# Reading a minibinder interface on a bacterial DUF433 protein

The surface our binder covers is mostly helical, with small alanines and larger nonpolar side chains lying among charged residues and flanked by loops. It belongs to a bacterial DUF433 domain-containing protein, and the binder is an 88-residue minibinder with three helices.

Target sequence: MSRLERIVIDPEVVHGRPRVRGTRMRVTDVLSLLAAGAAESEILQNYPYLTADDIKACLEYAAAQADHAVLIAS

Starting binder: SPPSPEEREERRRRIEEGSEKARELRRLYERYEETGSPEALEEYRRFVEENRGAFRDMLLAIAESLPEELREEMGEEILAAADRAALQ

Predicted starting complex, target first:
């Protein structure tokens, strides 16, 4: 499964915000943990339903949003 | 070294703001896809231009927040996306 396939948007789950497939953990929840200074291992320990690939998927998703804006606006 | 409480709050604010702007952008694009309206496309393009800084600031905050292992693997990708968001 490609990393971006790990991120899903469902209007009925977490108010339609992007989340890790199979969880209620939003992309912004993961990014906020990183912003608060959490190490990758600390996140995986505290949220055992997440994988390292899920964390990397959140980062790729954030970058892809910016690329989409650039491509469409040009 | 760990970020100060002030740095943590500022990074969270930039990430939250950029993420909400990205959600609005997606809604504007979806409206354009549904209608095919030139006015909807223009609204989308104007929103991008008005908010390039917020997208860049979000991605920079993310890059600054990466622990060493993630920074080594993904830092260049995130920074490159921030650069593209700032440029035409």
């Amino acid at each position: 499964m490609s990393r971006l396939e790990r991120i899903v948007i469902d209007p009925e789950v977490v108010h339609g915000r992007p989340r890790v497939r199979g969880t209620r953990m939003r992309v912004t929840d993961v990014l906020s943990l990183l912003a608060a200074g959490a190490a990758e291992s600390e996140i995986l320990q505290n949220y055992p339903y997440l994988t390292a690939d899920d964390i990397k998927a959140c980062l790729e998703y954030a970058a892809a949003q910016a690329d989409h804006a650039v491509l469409i606006a040009s | 070294s760990p970020p100060s409480p002030e740095e943590r709050e500022e990074r969270r604010r930039r990430i939250e703001e950029g993420s909400e702007k990205a959600r609005e952008l997606r809604r504007l694009y979806e409206r354009y896809e549904e209608t095919g309206s030139p006015e909807a496309l223009e609204e989308y393009r104007r929103f991008v231009e008005e908010n390039r800084g917020a997208f860049r600031d979000m991605l920079l905050a993310i890059a600054e927040s990466l622990p060493e292992e993630l920074r080594e693997e993904m830092g260049e990708e995130i920074l490159a996306a921030a650069d593209r968001a700032a440029l035409q």

All structures and binding effects here are predictions rather than measurements, and they could be mistaken.

Each variant is compared with the parent sequence, the best design so far, and its mutations are carried forward only if it becomes the new parent. Residues belong to the binder unless identified as the target's.

## 1. Positions 3 and 84

Q: Is this binder improved by P to I at position 3 and R to M at position 84?

A: It appears not; predicted binding worsens greatly. Either residue at loop position 3 only grazes the target's A35. In helix 3, R84 gives up a salt bridge to the target's D67, and M84 rests against its V70 instead. R26 gains a hydrogen bond to the target's Y61. These contacts do not settle which mutation is costly.

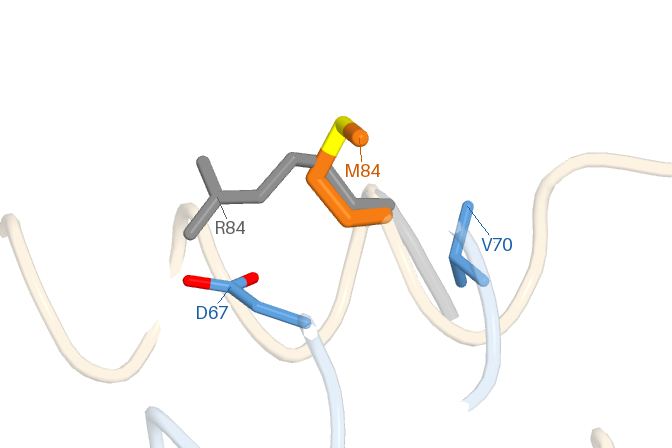
R to M at position 84 near the target's D67 and V70, with the old side chain gray, the new one orange and target residues blue. Only one of the repeated predictions is pictured each time, with dashes for its possible hydrogen bonds; the discussion ignores those that don't recur across predictions.

## 2. Positions 49 and 74

Q: With E to R at position 49 and M to L at position 74, how does the variant bind compared with its parent?

A: It is predicted to bind about as the parent does. Position 49 makes no lasting contact either way. L74 keeps methionine's contacts with the target's K56, L59 and E60, suggesting that either nonpolar side chain serves.

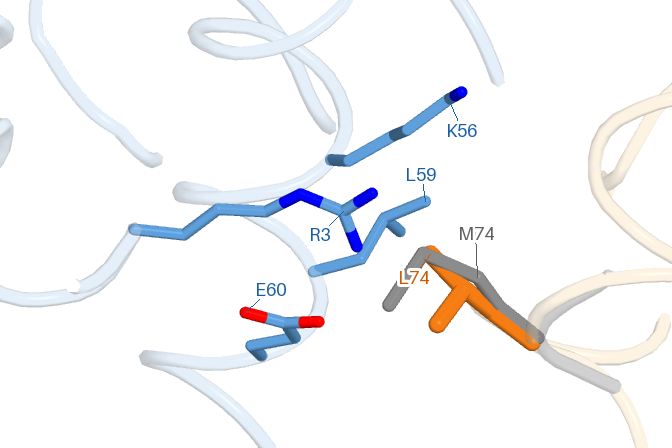
M to L at position 74, with the target's K56, L59 and E60.

## 3. Positions 11 and 70

Q: Would R to Q at position 11 with L to Q at position 70 count as affinity maturation?

A: No, predicted affinity erodes sharply, and the variant cannot be placed reliably. R11 only brushes the target's A35, whereas L70 lies against its E40, K56 and L59. A polar amide plausibly suits that spot poorly, since leucine can cover the carbon portions of even charged side chains.

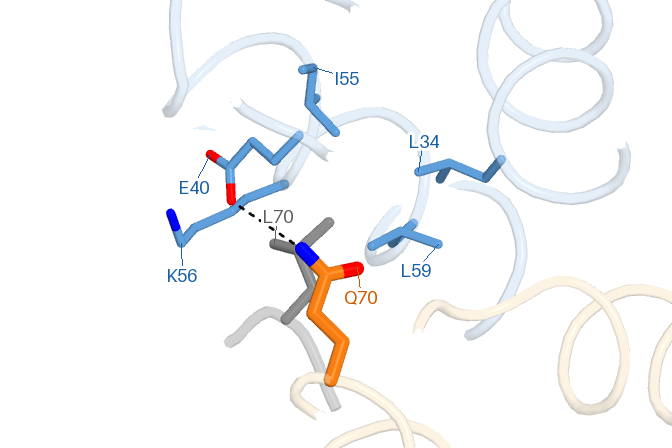
L to Q at position 70, with the target's E40, K56 and L59.

## 4. Positions 59 and 70

Q: How would L to F at position 59 and L to I at position 70 change the interaction?

A: They are expected to weaken it greatly, leaving the binding geometry uncertain. The parent's L59, in helix 2, meets the target's A62. Both replacements remain nonpolar, so shape may be the problem: phenylalanine is bulkier, and isoleucine branches closer to the backbone.

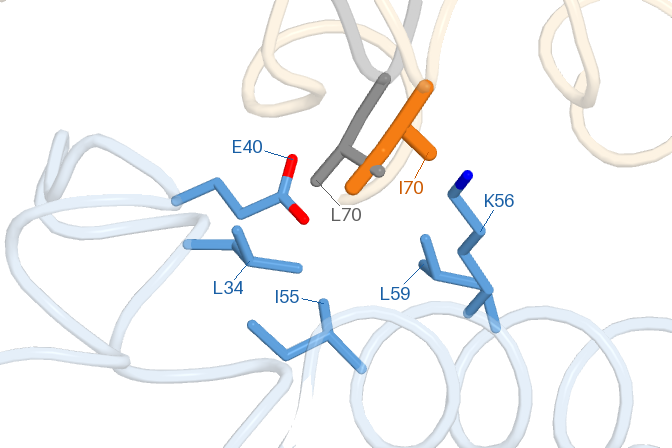
L to I at position 70, with the target's L34, E40, K56 and L59.

## 5. Positions 59 and 67

Q: Where do L to Q at position 59 and P to I at position 67 belong: stronger binder, weaker binder or no change?

A: Much weaker binder, by prediction, with no dependable placement. The parent's P67 sits in the loop between helices 2 and 3, touching the target's L34 and A39. Losing its ring may loosen that turn, while glutamine brings polarity to a nonpolar contact.

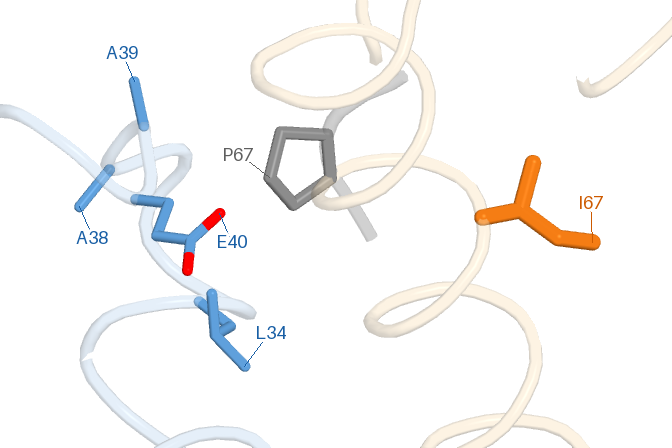
P to I at position 67, overlaid on the parent's pose near the target's L34 and A39.

## 6. Positions 26 and 66

Q: Do R to Y at position 26 and L to V at position 66 improve the binder?

A: It appears not; modelled binding is far worse and the arrangement is unresolved. R26, in helix 1, only skims the target's I9 and G16. The loop's L66 contacts the target's L59, which a shorter valine might not reach.

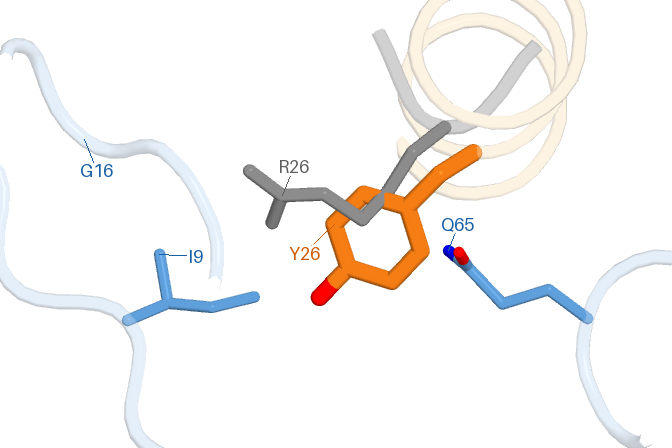
R to Y at position 26, with the target's I9, G16 and Q65.

## 7. Positions 73 and 78

Q: How does binding compare after E to P at position 73 and I to E at position 78?

A: It is predicted to be far weaker, without a trustworthy complex. The parent's E73 forms salt bridges with the target's R3 and K56, and I78 leans on the target's L59. Proline removes the charge and may disrupt helix 3, while glutamate puts charge beside a leucine.

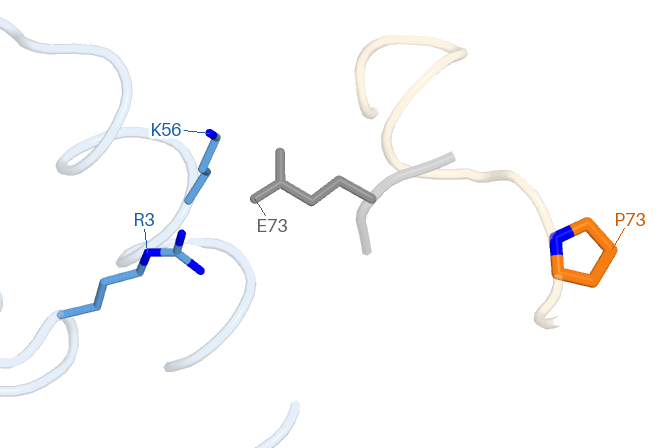
E to P at position 73, overlaid on the parent's pose near the target's R3 and K56.

## 8. Positions 45 and 58

Q: Would R to K at position 45 with M to Y at position 58 mature affinity?

A: Yes, predicted affinity rises, and this becomes the parent. Both helix 2 positions previously made only glancing contact. Now K45 settles against the target's A73, and Y58 spans its L31 and A62. S19 also gains a hydrogen bond to the target's T28. The ring plausibly fills spare room, but the credit belongs to the pair.

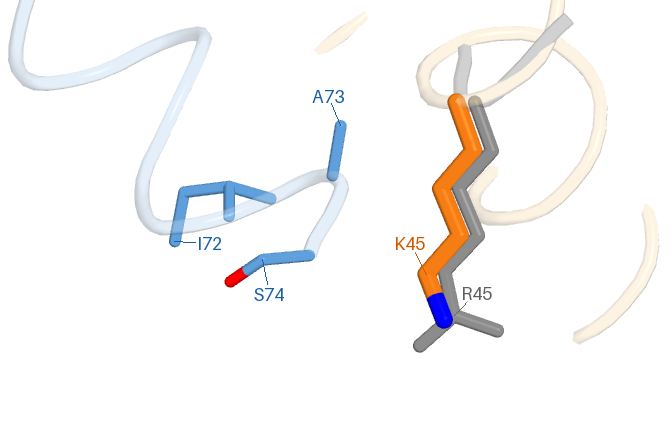
R to K at position 45, with the target's I72, A73 and S74.

## 9. Positions 20 and 78

Q: What would E to Y at position 20 and I to W at position 78 do to the interaction?

A: They would weaken it greatly in the model. E20's salt bridge to the target's R17 disappears, and tyrosine finds no stable partner. W78 reaches beyond the target's L59 to its A62 and A63, but R23, R26 and K45 lose contacts. The larger ring may shift the whole binder.

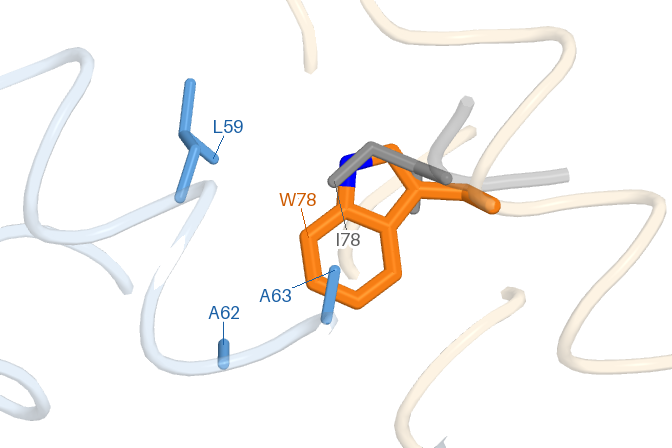
I to W at position 78, with the target's L59, A62 and A63.

## 10. Positions 59 and 65

Q: Do L to K at position 59 and S to V at position 65 give a stronger binder, a weaker one or no change?

A: A far weaker one is predicted. K59 keeps leucine's contact with the target's A66 and adds its V70, placing charge among nonpolar groups, a possible cost. V65, like serine, touches the target's L34 and A35. Despite new contacts from A22 and Y58, helix 1 loses hydrogen bonds from S19 and R23.

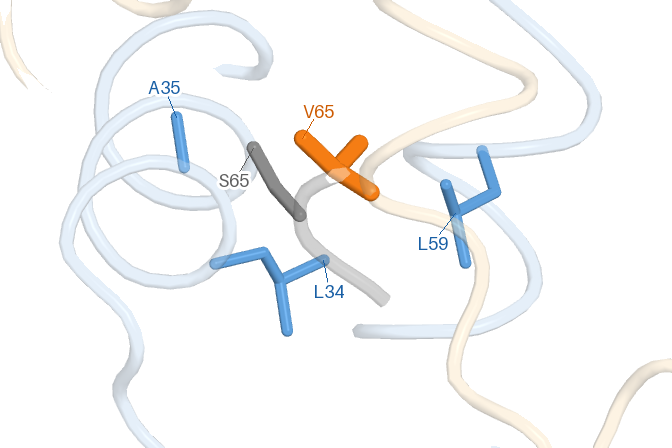
S to V at position 65, with the target's L34, A35 and L59.

## 11. Positions 59 and 66

Q: Is the binder improved by L to M at position 59 and L to I at position 66?

A: It appears not; computed binding falls steeply. M59 extends from the target's A66 to its A62 and A63. However, I66 scarcely reaches the target's L59, and L70 loses that contact too. Poorer coverage of this target leucine may outweigh the gains.

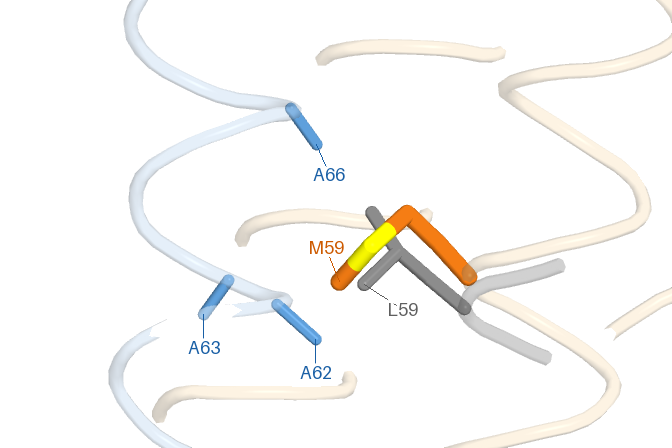
L to M at position 59, with the target's A62, A63 and A66.

## 12. Positions 22 and 67

Q: How does a variant with A to G at position 22 and P to L at position 67 compare?

A: It is expected to bind far more weakly, and its placement is doubtful. A22 hardly meets the target's Q65, but glycine can destabilize a helix. Leucine, like isoleucine earlier, lacks the proline ring that may shape the loop against the target's L34 and A39.

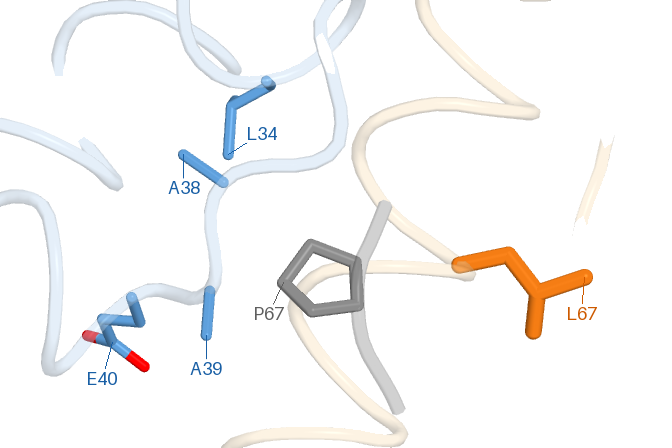
P to L at position 67, overlaid on the parent's pose near the target's L34 and A39.

## 13. Positions 23 and 77

Q: Are R to N at position 23 and E to L at position 77 affinity-maturing?

A: Yes, by prediction, and both pass into the new parent. R23 sits near the target's positive R17, and E77 near its negative E60. N23 still touches that arginine, though it loses a hydrogen bond to the target's H15 backbone. L77 lies against the target's E60 and A63. Relief of like-charge repulsion is a likely explanation.

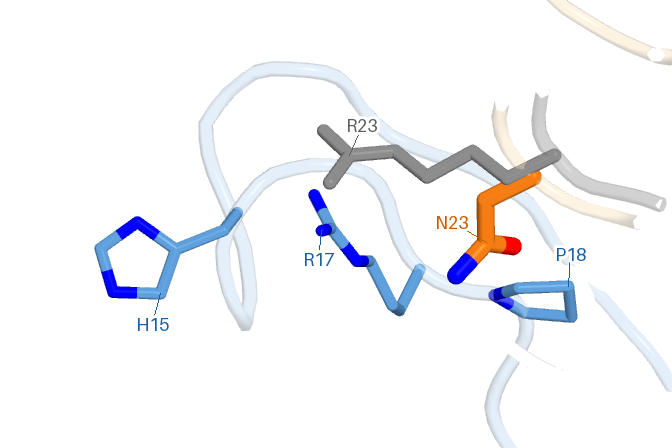
R to N at position 23, with the target's H15, R17 and P18.

## 14. Positions 77 and 84

Q: How would L to M at position 77 and R to F at position 84 alter the interaction?

A: They are predicted to leave it about the same. M77 retains contact with the target's E60 and A63. F84 exchanges the salt bridge for contact with the target's D67 and V70. That bridge therefore seems replaceable, which cautions against blaming its loss alone for variant 1.

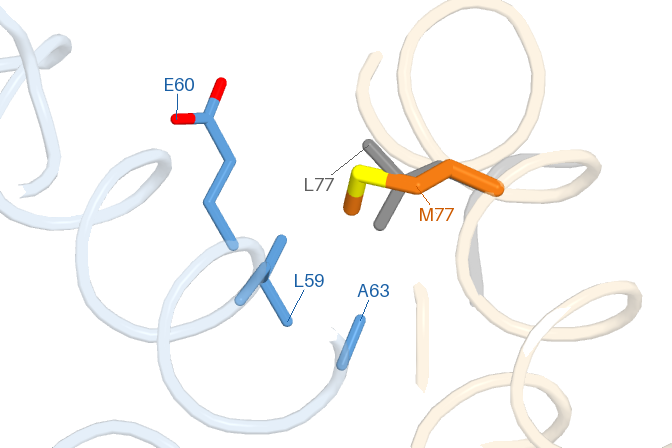
L to M at position 77, with the target's L59, E60 and A63.

## 15. Positions 26 and 78

Q: Which bin takes R to F at position 26 with I to S at position 78: stronger, weaker or unchanged?

A: Weaker, by a large predicted margin. F26 still touches the target's I9 but cannot make arginine's hydrogen bond to its G16 backbone. Small, polar S78 leaves the target's L59, as does L70. New contacts between E69 and the target's E40 apparently do not compensate.

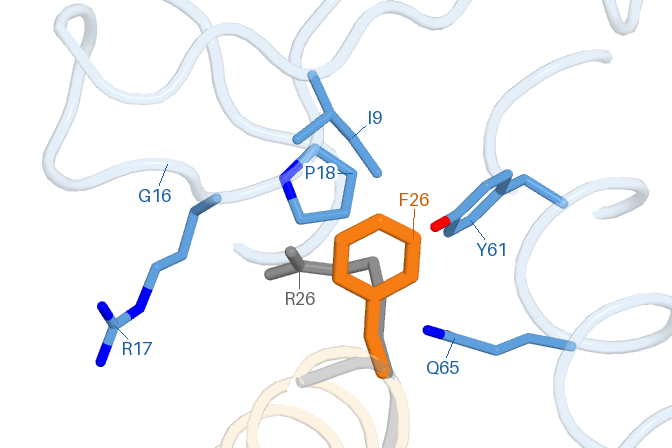
R to F at position 26, with the target's I9 and G16.

## 16. Positions 22 and 55

Q: Is the binder improved by A to L at position 22 and F to I at position 55?

A: It appears so; predicted binding strengthens, giving a new parent. L22 turns alanine's faint touch on the target's Q65 into a firm contact. I55 meets the target's A66, where phenylalanine had no consistent contact, and L59 shifts from the target's A62 to its A66. Together they may fit this helix more closely.

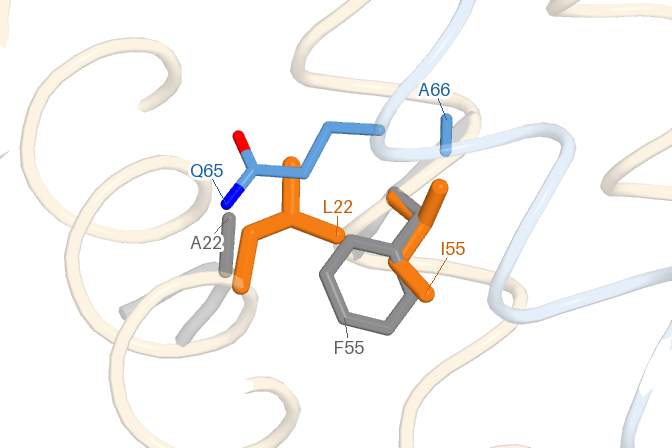
A to L at position 22 and F to I at position 55, with the target's Q65 and A66.

## 17. Positions 73 and 85

Q: How does binding compare with E to D at position 73 and A to V at position 85?

A: It is modelled as essentially unchanged. The shorter D73 keeps the salt bridge to the target's K56 but loses the one to its R3. V85 firms up a marginal contact with the target's V70, while I55 slips off its A66. Gains and losses may cancel.

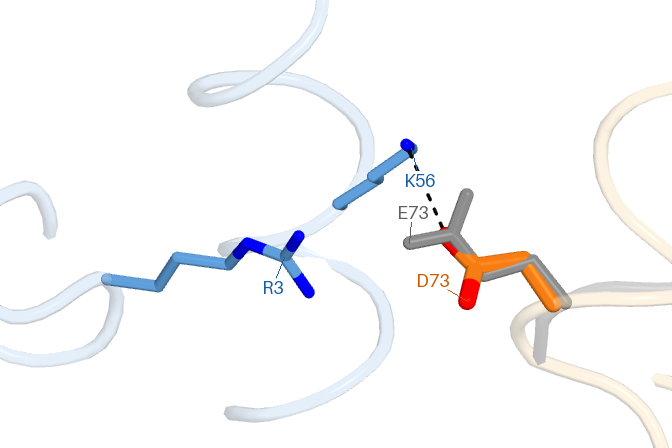
E to D at position 73, with the target's R3 and K56.

## 18. Positions 20 and 66

Q: Would E to D at position 20 with L to P at position 66 mature affinity?

A: No, predicted affinity drops heavily, and no credible arrangement emerges. Aspartate may fall short of E20's partner, the target's R17. Proline may distort the loop and give up L66's contact with the target's L59.

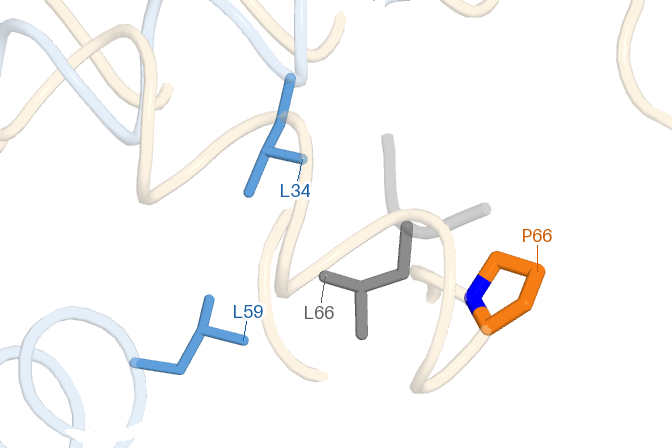
L to P at position 66, overlaid on the parent's pose near the target's L34 and L59.

## 19. Positions 11 and 52

Q: How would R to L at position 11 and R to M at position 52 change the interaction?

A: They likely leave predicted binding much as it is. L11, like arginine, only grazes the target's A35. R52 is at the fringe of the target's V70, while M52 contacts both that residue and its A69, with no evident net benefit. Tolerance at position 11 points tentatively to position 70 as the problem in variant 3.

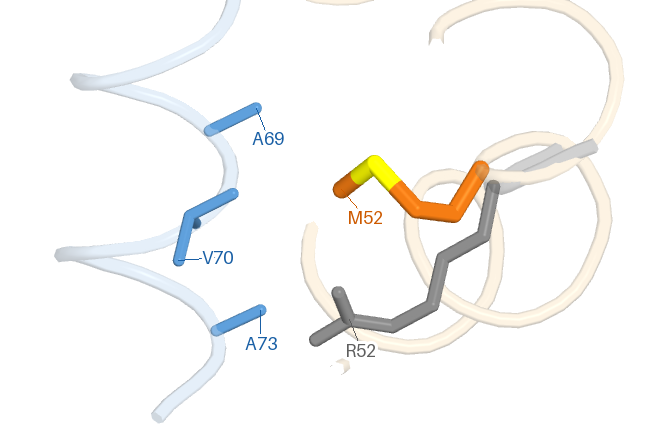
R to M at position 52, with the target's A69, V70 and A73.

## What the predictions favor

The best design is variant 16, which carries L22, N23, K45, I55, Y58 and L77. It is predicted to bind far better than the start, with a confidently modelled interface.

Final binder: SPPSPEEREERRRRIEEGSEKLNELRRLYERYEETGSPEALEEYKRFVEENRGAIRDYLLAIAESLPEELREEMGELILAAADRAALQ

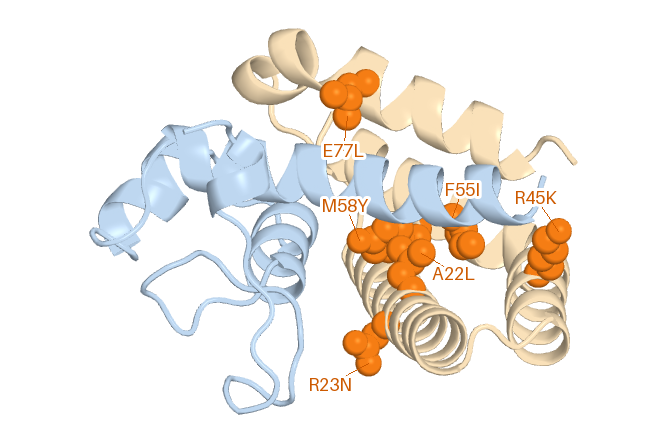
The final complex, with the target pale blue, the binder pale orange and side chains that differ from the start as orange spheres.

Because mutations come in pairs, single-position preferences remain inferences. The predictions favor surrounding the target's L59 with L66, L70, I78 and methionine or leucine at 74, with P67 in the turn. Along the target's alanine-rich helix they favor Y58, leucines at 22 and 59, I55 and K45.

Among polar contacts, they favor E20 facing the target's R17, R26 reaching its G16 backbone, and an acid at 73 facing its K56. Positions 23 and 77 do better together uncharged, while 11, 49, 52, 84 and 85 tolerate some change.

They argue against like charges across the interface, polar groups in the nonpolar patch, and reshaping the loop at 66 and 67. Even conservative swaps deserve caution at 59, 66 and 70, since every variant altering one of them is predicted to bind far worse.